Side-chain edits to a minibinder against a recombinase catalytic domain

A surface that mixes aromatic and aliphatic side chains with exposed backbone poses a chemical problem: a binder must shield the greasy groups from water without leaving polar groups stranded. The site here was of that kind, spanning helix, strand and loop on a resolvase/invertase-type recombinase catalytic domain-containing protein from Oscillospiraceae.

Target sequence, possibly one domain of the protein: MSATSLPRKRGERMAAPKRVWLYGRIDRGGTNQVLDCQMEYLRCWAKEQGWVIAGETREIRSGISPDRPGLRDVTQAAAEGWMDAVVIKSMTRLCRNYLDTYAYINRLQELGVSLVSIKDQAILTAFTICL

Starting minibinder, 94 residues: SWARKFKDLHDEVVSVVKPHLKDKRIRRYYRLMKRTANEVMSEESLSHQERVRFVMKVLHPLALTIKTLRRAGKHRAARRLEKLFKRLFELGIQ

Folding the sequences together gives this model.
Amino acid sequence: MSATSLPRKRGERMAAPKRVWLYGRIDRGGTNQVLDCQMEYLRCWAKEQGWVIAGETREIRSGISPDRPGLRDVTQAAAEGWMDAVVIKSMTRLCRNYLDTYAYINRLQELGVSLVSIKDQAILTAFTICL
Amino acid sequence: SWARKFKDLHDEVVSVVKPHLKDKRIRRYYRLMKRTANEVMSEESLSHQERVRFVMKVLHPLALTIKTLRRAGKHRAARRLEKLFKRLFELGIQ
């Protein structure tokens, strides 16, 4: 039935992610063909893990600014409860500056969404320490 | 060892933060970072995910410390901590 639109509502707790949002980005000077390869890499990896691909976002944009259309789309999807995790190839696909990368991971955590970075072999499960 | 590398980086952070401990917010963040470092050094082995978790526990109060120093005009100290933030982040995800 129409449950094919069915990423679960946000706020459900997961021991491991089951629904994922793929995010790909290459710097300006890249081509759609290069970005297609990055996206296919992400799809293959998610399928190997047995994860459901709830959506994909891709862009050709500098990673210097954290305020860009692709990350706004991912943030919106997270806020609407579409996925349990965002999957990226490596941390530099988010932001070049590590403080901006950390800030975005923390924002995903506030929305109940983990980050998976394949090349960094990291699943950043999102619990911010209360101060 | 991983724990040694963590300890060395944490000690560098401490040396940059210590002159600023009169600020009560920075003092609170410092105590959190120190507690986490003590937890790391008390463990004989940590899994990769445990290492990531401990690094993130330090990075959060460190980010707040950097923000506080920037707002106070302590830009040299903030830049030094940003470099250490990068090194800790890299250590946590390797």

All structures were computed, so every effect on binding is a prediction and not a measurement. Each variant was made from the best design so far and compared with it.

1. I93L changed an isoleucine in binder helix 4 that rested against target Met91 and Asp120. The variant ranked far better than the start and became the best design so far. Leucine touched the same residues, so the contacts alone did not explain the gain. Moving the side-chain branch away from the backbone may have improved the fit, and leucine is also generally more comfortable in a helix.

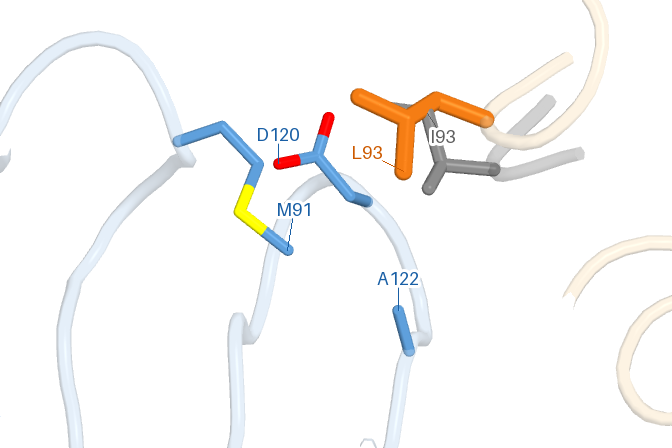
I93L near target Met91, Asp120 and Ala122, with the old side chain in gray, the new one in orange and target residues in blue. Here and below, any dashes link polar atoms that lie close in one sampled model; the discussion ignores those that don't recur across predictions.

2. E90D shortened a glutamate in binder helix 4 that lay against target Tyr98. The predicted effect was strongly negative, and glutamate stayed. Aspartate still touched Tyr98 and even formed a hydrogen bond with it, so no lost contact accounted for the result. With the charge unchanged, the cost may have come from aspartate's shorter reach or its weaker tendency to form a helix.

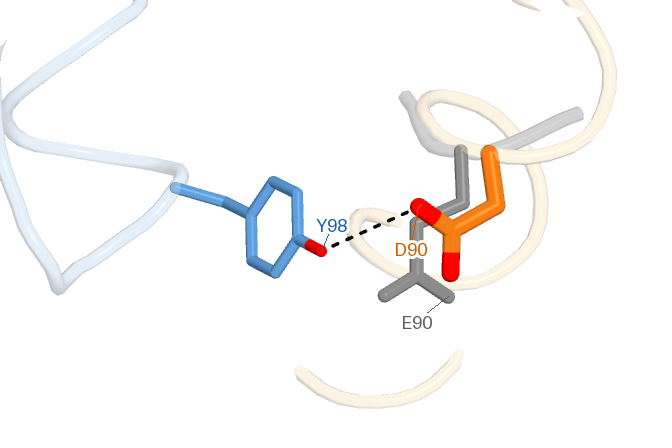
E90D beside target Tyr98.

3. H60G and K86G removed side chains from binder helices 3 and 4. The histidine had hydrogen-bonded to target Tyr102 and pressed against both that residue and Ile129, while the lysine had leaned on target Tyr98. The variant scored above the best design so far, and both edits were carried forward. Binder Gly60 hydrogen-bonded to target Tyr102 through its backbone, and binder Gly86 only grazed target Tyr98. Glycine usually weakens a helix, but here it may have let the tyrosines settle closer. Neither edit was tested alone.

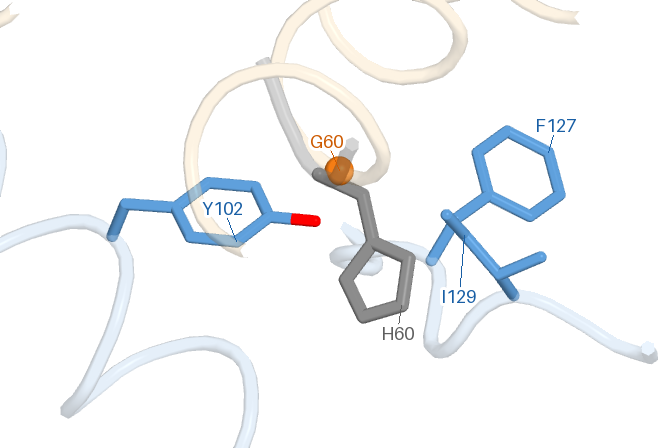
H60G with target Tyr102, Phe127 and Ile129.

4. H48T replaced a histidine in binder helix 3 that hydrogen-bonded to the backbone of target Asp120 and Gln121 and also lay against Gln121. The variant came out behind in the prediction and was set aside. Threonine found no lasting contact with the target, although binder Phe89 gained one with target Ile105. The shorter side chain probably could not reach the backbone where the target's strand begins.

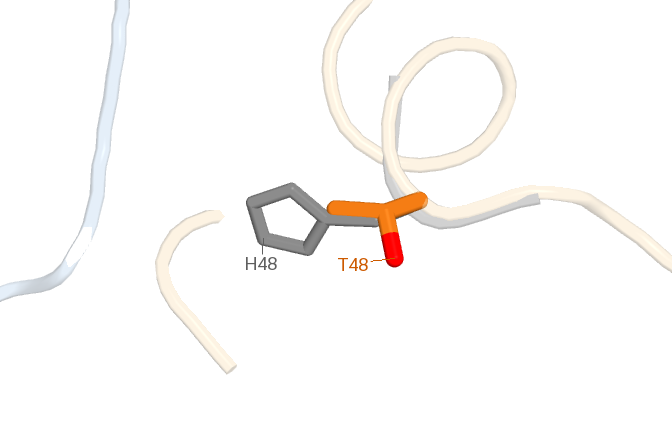
H48T, shown with the old and new binders superimposed.

5. P61M and A63E both fell in binder helix 3. The proline had made no consistent contact, and the alanine had only brushed target Leu99 and Tyr102. Together the edits were predicted to stabilize the complex, and both were kept. The methionine reached target Ile129 and the glutamate lay against target Tyr102. Binder Gln49 and Met56 also gained packing against target Ile123 and Ile105, respectively. Removing a proline may have regularized the helix while the longer side chains covered more surface, but the contributions were not separated.

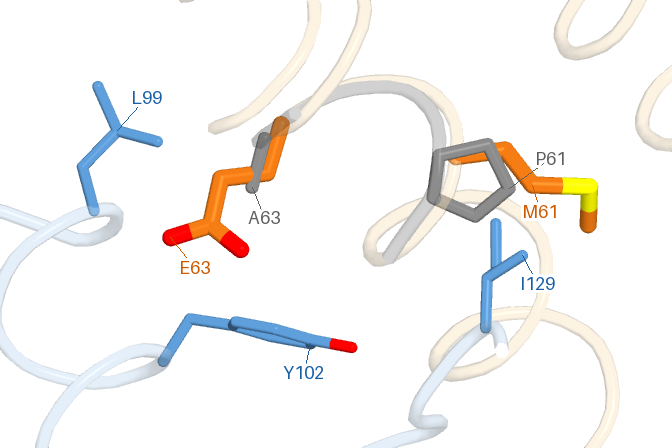
P61M and A63E with target Leu99, Tyr102 and Ile129.

6. I66F put an aromatic ring in binder helix 3, where isoleucine had scarcely reached target Leu99. The variant ranked about level with the best design so far, so isoleucine remained. Phenylalanine made fuller contact with Leu99, and binder Glu82 gained a hydrogen bond to target Asn97, but binder Gln49 lost its packing against target Ile123. The gains and the loss may have offset each other.

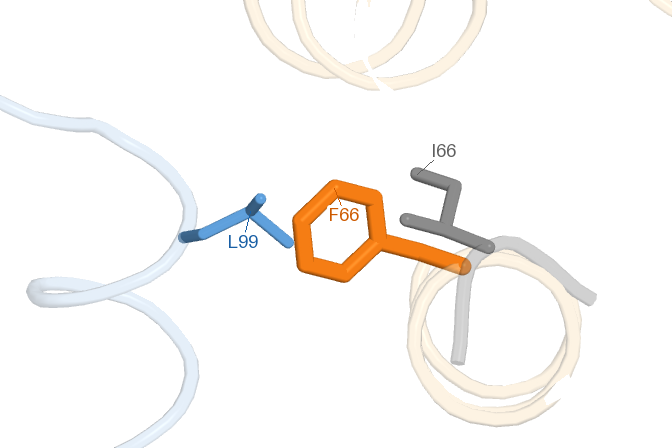
I66F beside target Leu99.

7. R53D reversed the charge of a residue in binder helix 3 that had no persistent partner on the target. The predicted effect was positive, and the edit was carried forward. Aspartate only skimmed target Ile123, which hardly explained the improvement. Removing a long, positive side chain from a binder already rich in arginine and lysine may have eased repulsion or crowding.

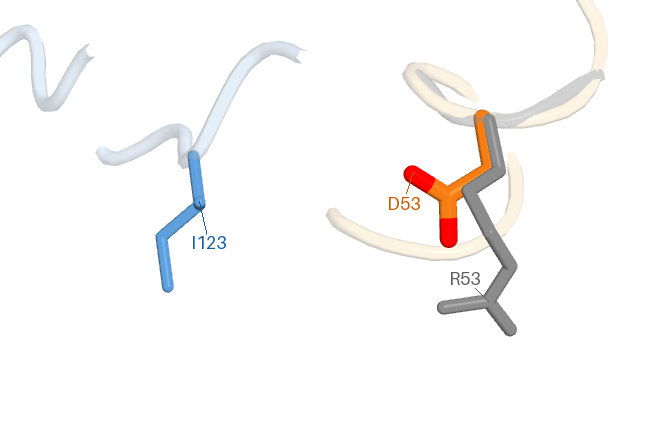
R53D beside target Ile123.

8. F89Y added a hydroxyl to a ring in binder helix 4 that nestled among target Met91, Tyr98, Thr101, Tyr102 and Leu124. The variant scored below the best design so far, and phenylalanine stayed. The new tyrosine kept contact with target Tyr98 and Thr101 but lost the others. This largely nonpolar pocket probably lacked the room or a suitable partner for a buried hydroxyl.

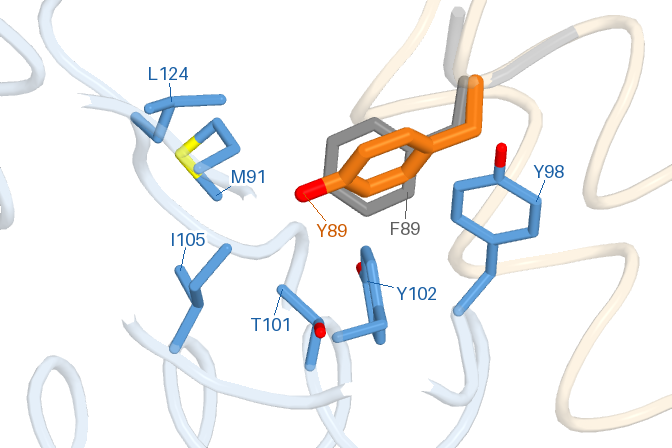
F89Y among target Met91, Tyr98, Thr101, Tyr102, Ile105 and Leu124.

9. L32R in binder helix 2 was paired with Q49S in helix 3. The leucine had lightly touched target Ile129, while the glutamine had lain against target Ile123 and hydrogen-bonded to its backbone. The variant ranked far worse and was dropped. Arginine hydrogen-bonded to the backbone of target Cys130 and Leu131 and, along with binder Leu64, packed against that terminal leucine. Serine, however, held no stable contact. Binder Val52 also parted from target Ala122 and Leu124, and binder Met56 from target Ile105. New contacts at the target's tail apparently could not replace those around its strand, though neither edit was isolated.

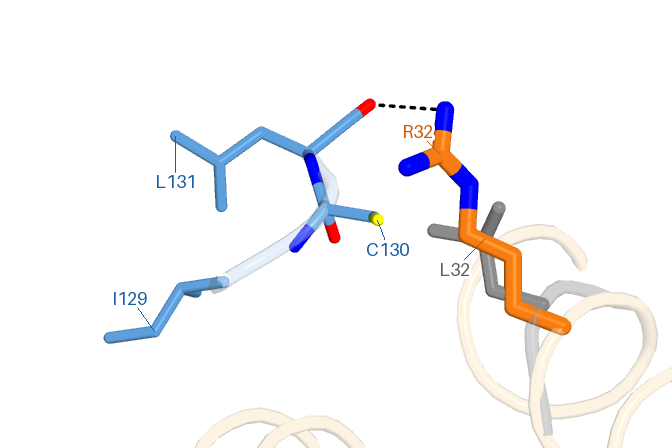
L32R with target Ile129, Cys130 and Leu131.

10. D53N and E63A removed negative charges from binder helix 3, where the aspartate had grazed target Ile123 and the glutamate had rested on target Tyr102. The predicted effect was roughly neutral, and neither edit was adopted. Asparagine still grazed Ile123, alanine just reached target Leu99, and binder Phe89 lost contact with target Leu124. Unless the edits cancelled out, neither charge mattered much. That would point to the loss of arginine in variant 7, and more tentatively to P61M in variant 5, as the useful changes.

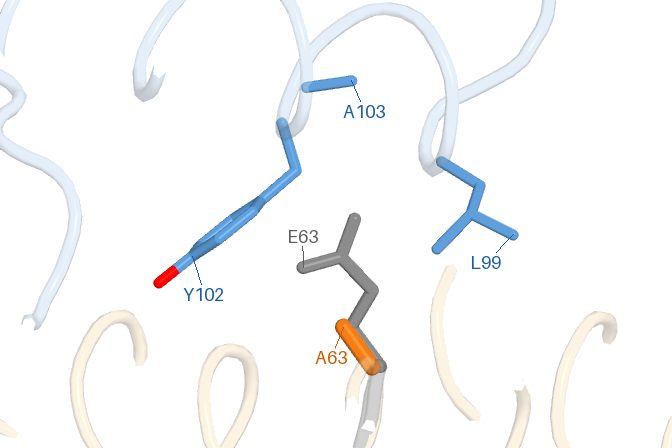
E63A with target Leu99, Tyr102 and Ala103.

11. K57Y exchanged a lysine in binder helix 3 that lay along target Phe127. The edit was predicted to destabilize the complex greatly, and lysine was retained. Tyrosine made no sustained contact, and the binder shifted on the target. Binder Gly60 lost its hydrogen bond to target Tyr102, and binder Gln49 and Met61 lost their packing against target Ile123 and Ile129, respectively. A flexible chain may have fitted beside the target's loop where a rigid ring could not.

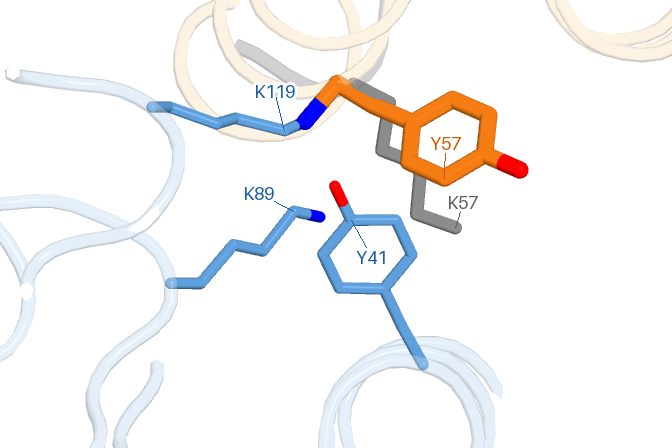
K57Y with the binders superimposed, showing target Tyr41, Lys89 and Lys119.

12. E63M placed a nonpolar side chain in binder helix 3, where glutamate had contacted target Tyr102. The variant came out about even in the prediction, and glutamate stayed. Methionine touched target Leu99 as well as Tyr102. The added contact brought no clear benefit, which suggested a tolerant position, as the alanine in variant 10 had.

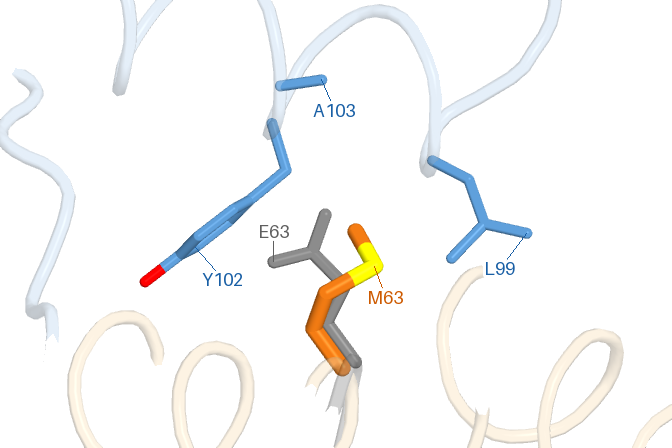
E63M with target Leu99, Tyr102 and Ala103.

13. M56S replaced a methionine in binder helix 3 whose side chain sat against target Tyr102, Ile105 and Leu124, and whose backbone hydrogen-bonded to Tyr102. The variant scored far below the best design so far and was not kept. Serine contacted target Phe127 instead. Binder Gln49 lost its hydrogen bond and packing with target Ile123, and binder Val52 separated from target Leu124. Methionine probably filled a greasy space between the target's helix and strand, which in turn held neighboring binder residues in place.

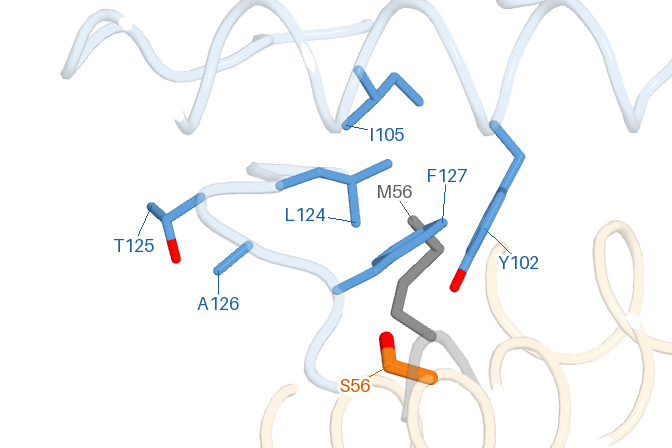
M56S among target Tyr102, Ile105, Leu124, Thr125, Ala126 and Phe127.

14. L59I in binder helix 3 came with F85S in helix 4. The leucine had abutted target Tyr102, and the phenylalanine had covered target Tyr98, Leu99 and Tyr102. The variant came out far behind in the prediction, and both original residues stayed. The binder could not be placed reliably, so no new contacts could be assigned. Losing a large ring over the target's helix was a plausible cause, but the change in branching at binder position 59 could also have contributed.

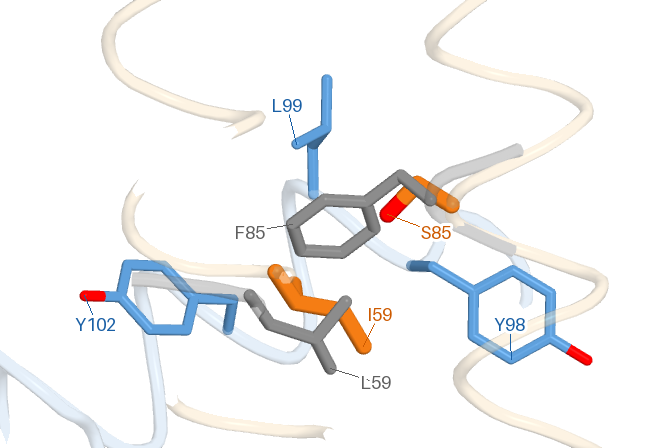
L59I and F85S with target Tyr98, Leu99 and Tyr102.

15. T36V in binder helix 2 was combined with E63M in helix 3. The threonine had no regular contact with the target, and the glutamate had lain against target Tyr102. The variant scored about the same as the best design so far, which remained unchanged. Valine likewise did not engage the target, and methionine again met target Leu99 and Tyr102. Since E63M alone had been roughly neutral, T36V appeared to matter little.

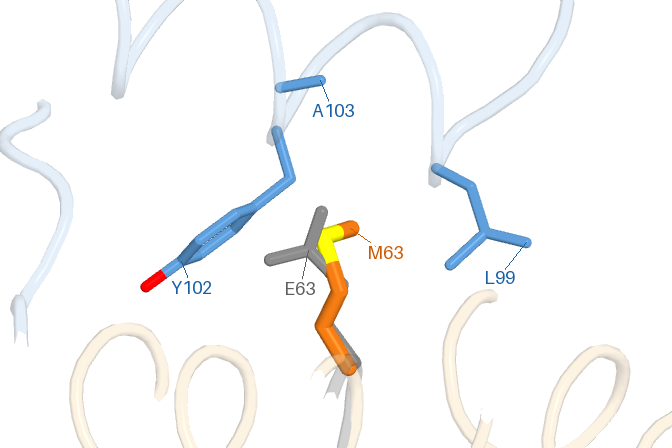
E63M in this variant, near target Leu99, Tyr102 and Ala103.

16. H48N and Q49W altered neighbors in binder helix 3. The histidine had hydrogen-bonded to the backbone of target Asp120 and Gln121, and the glutamine to that of target Ile123, with each also packing against the strand. The predicted effect was strongly negative, and the pair was discarded. No dependable binding arrangement emerged. Asparagine may have been too short or tryptophan too bulky to preserve those hydrogen bonds, a reading consistent with variants 4 and 9.

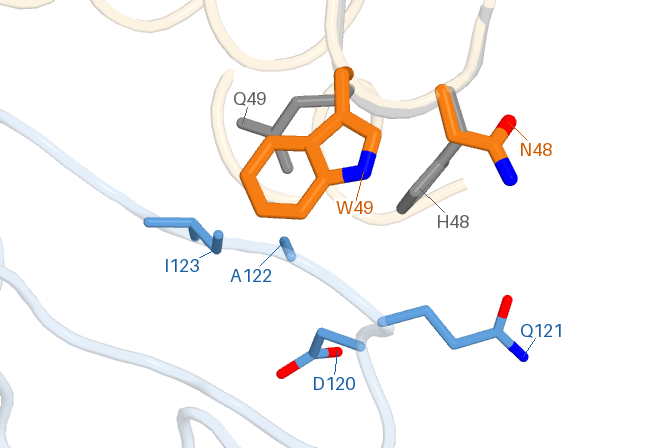
H48N and Q49W with the binders superimposed, showing target Asp120, Gln121, Ala122 and Ile123.

17. F89K substituted lysine for the ring in binder helix 4 that contacted target Met91, Tyr98, Thr101, Tyr102 and Leu124. The edit was predicted to destabilize the complex severely, and phenylalanine was retained. The binder's position became too uncertain to describe its contacts. Burying a charge while giving up the ring's surface was probably costly, in keeping with the smaller penalty for tyrosine here.

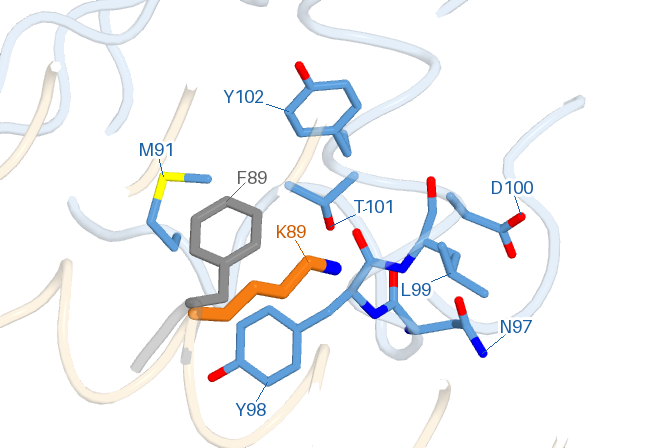
F89K with the binders superimposed, showing target residues including Met91, Tyr98, Thr101 and Tyr102.

18. L93A trimmed the leucine in binder helix 4 that bore on target Met91 and Asp120. The variant ranked far worse, so leucine stayed. Alanine still touched Asp120 but no longer reached Met91, and binder Val52 and Phe89 both lost target Leu124. Taken with variant 1, this suggested that the position needed both nonpolar bulk and a suitable shape.

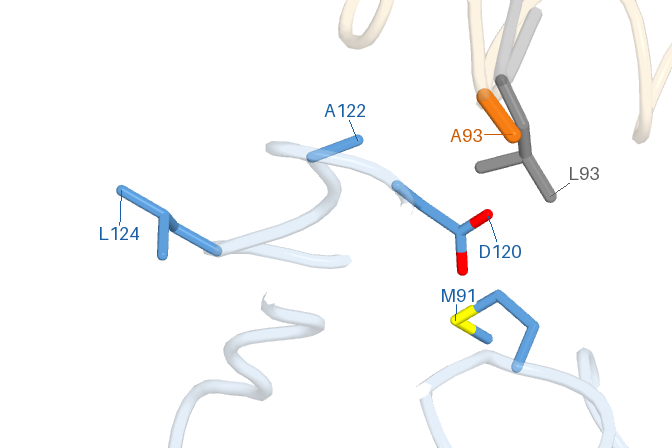
L93A with target Met91, Asp120, Ala122 and Leu124.

The best design overall was variant 7, which carried R53D, H60G, P61M, A63E, K86G and I93L. It ranked far better than the start, and its interface was predicted with confidence.

Final sequence: SWARKFKDLHDEVVSVVKPHLKDKRIRRYYRLMKRTANEVMSEESLSHQERVDFVMKVLGMLELTIKTLRRAGKHRAARRLEKLFGRLFELGLQ

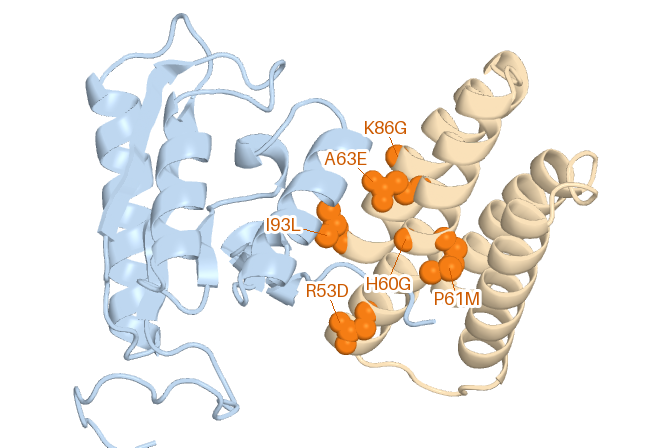
The whole final complex, with the target in pale blue, the binder in pale orange and the side chains that differ from the start as orange spheres.

Against this target, the predictions favored a closely fitted nonpolar core. Binder Met56 bridged target Tyr102, Ile105 and Leu124, binder Phe89 filled the pocket beside target Met91 and the tyrosines, and binder Leu93 also covered that methionine. Binder Phe85 and Leu59 lay over the target's helix, though they were only tested together. Along the target's backbone from Asp120 to Ile123, the predictions favored polar side chains with enough reach to hydrogen-bond, namely binder His48 and, on the evidence of paired edits, Gln49.

Beside the target's loop, binder Lys57 was strongly preferred to tyrosine, and next to target Tyr98, binder Glu90 was strongly preferred to aspartate. Glycine at binder positions 60 and 86 and methionine at 61 were favored only as parts of pairs, while binder position 53 did better without arginine. Binder positions 36, 63 and 66 tolerated the edits tried. The predictions argued against shrinking the core residues, putting a hydroxyl or a positive charge at binder position 89, and trading contacts on the target's strand for new ones at its tail.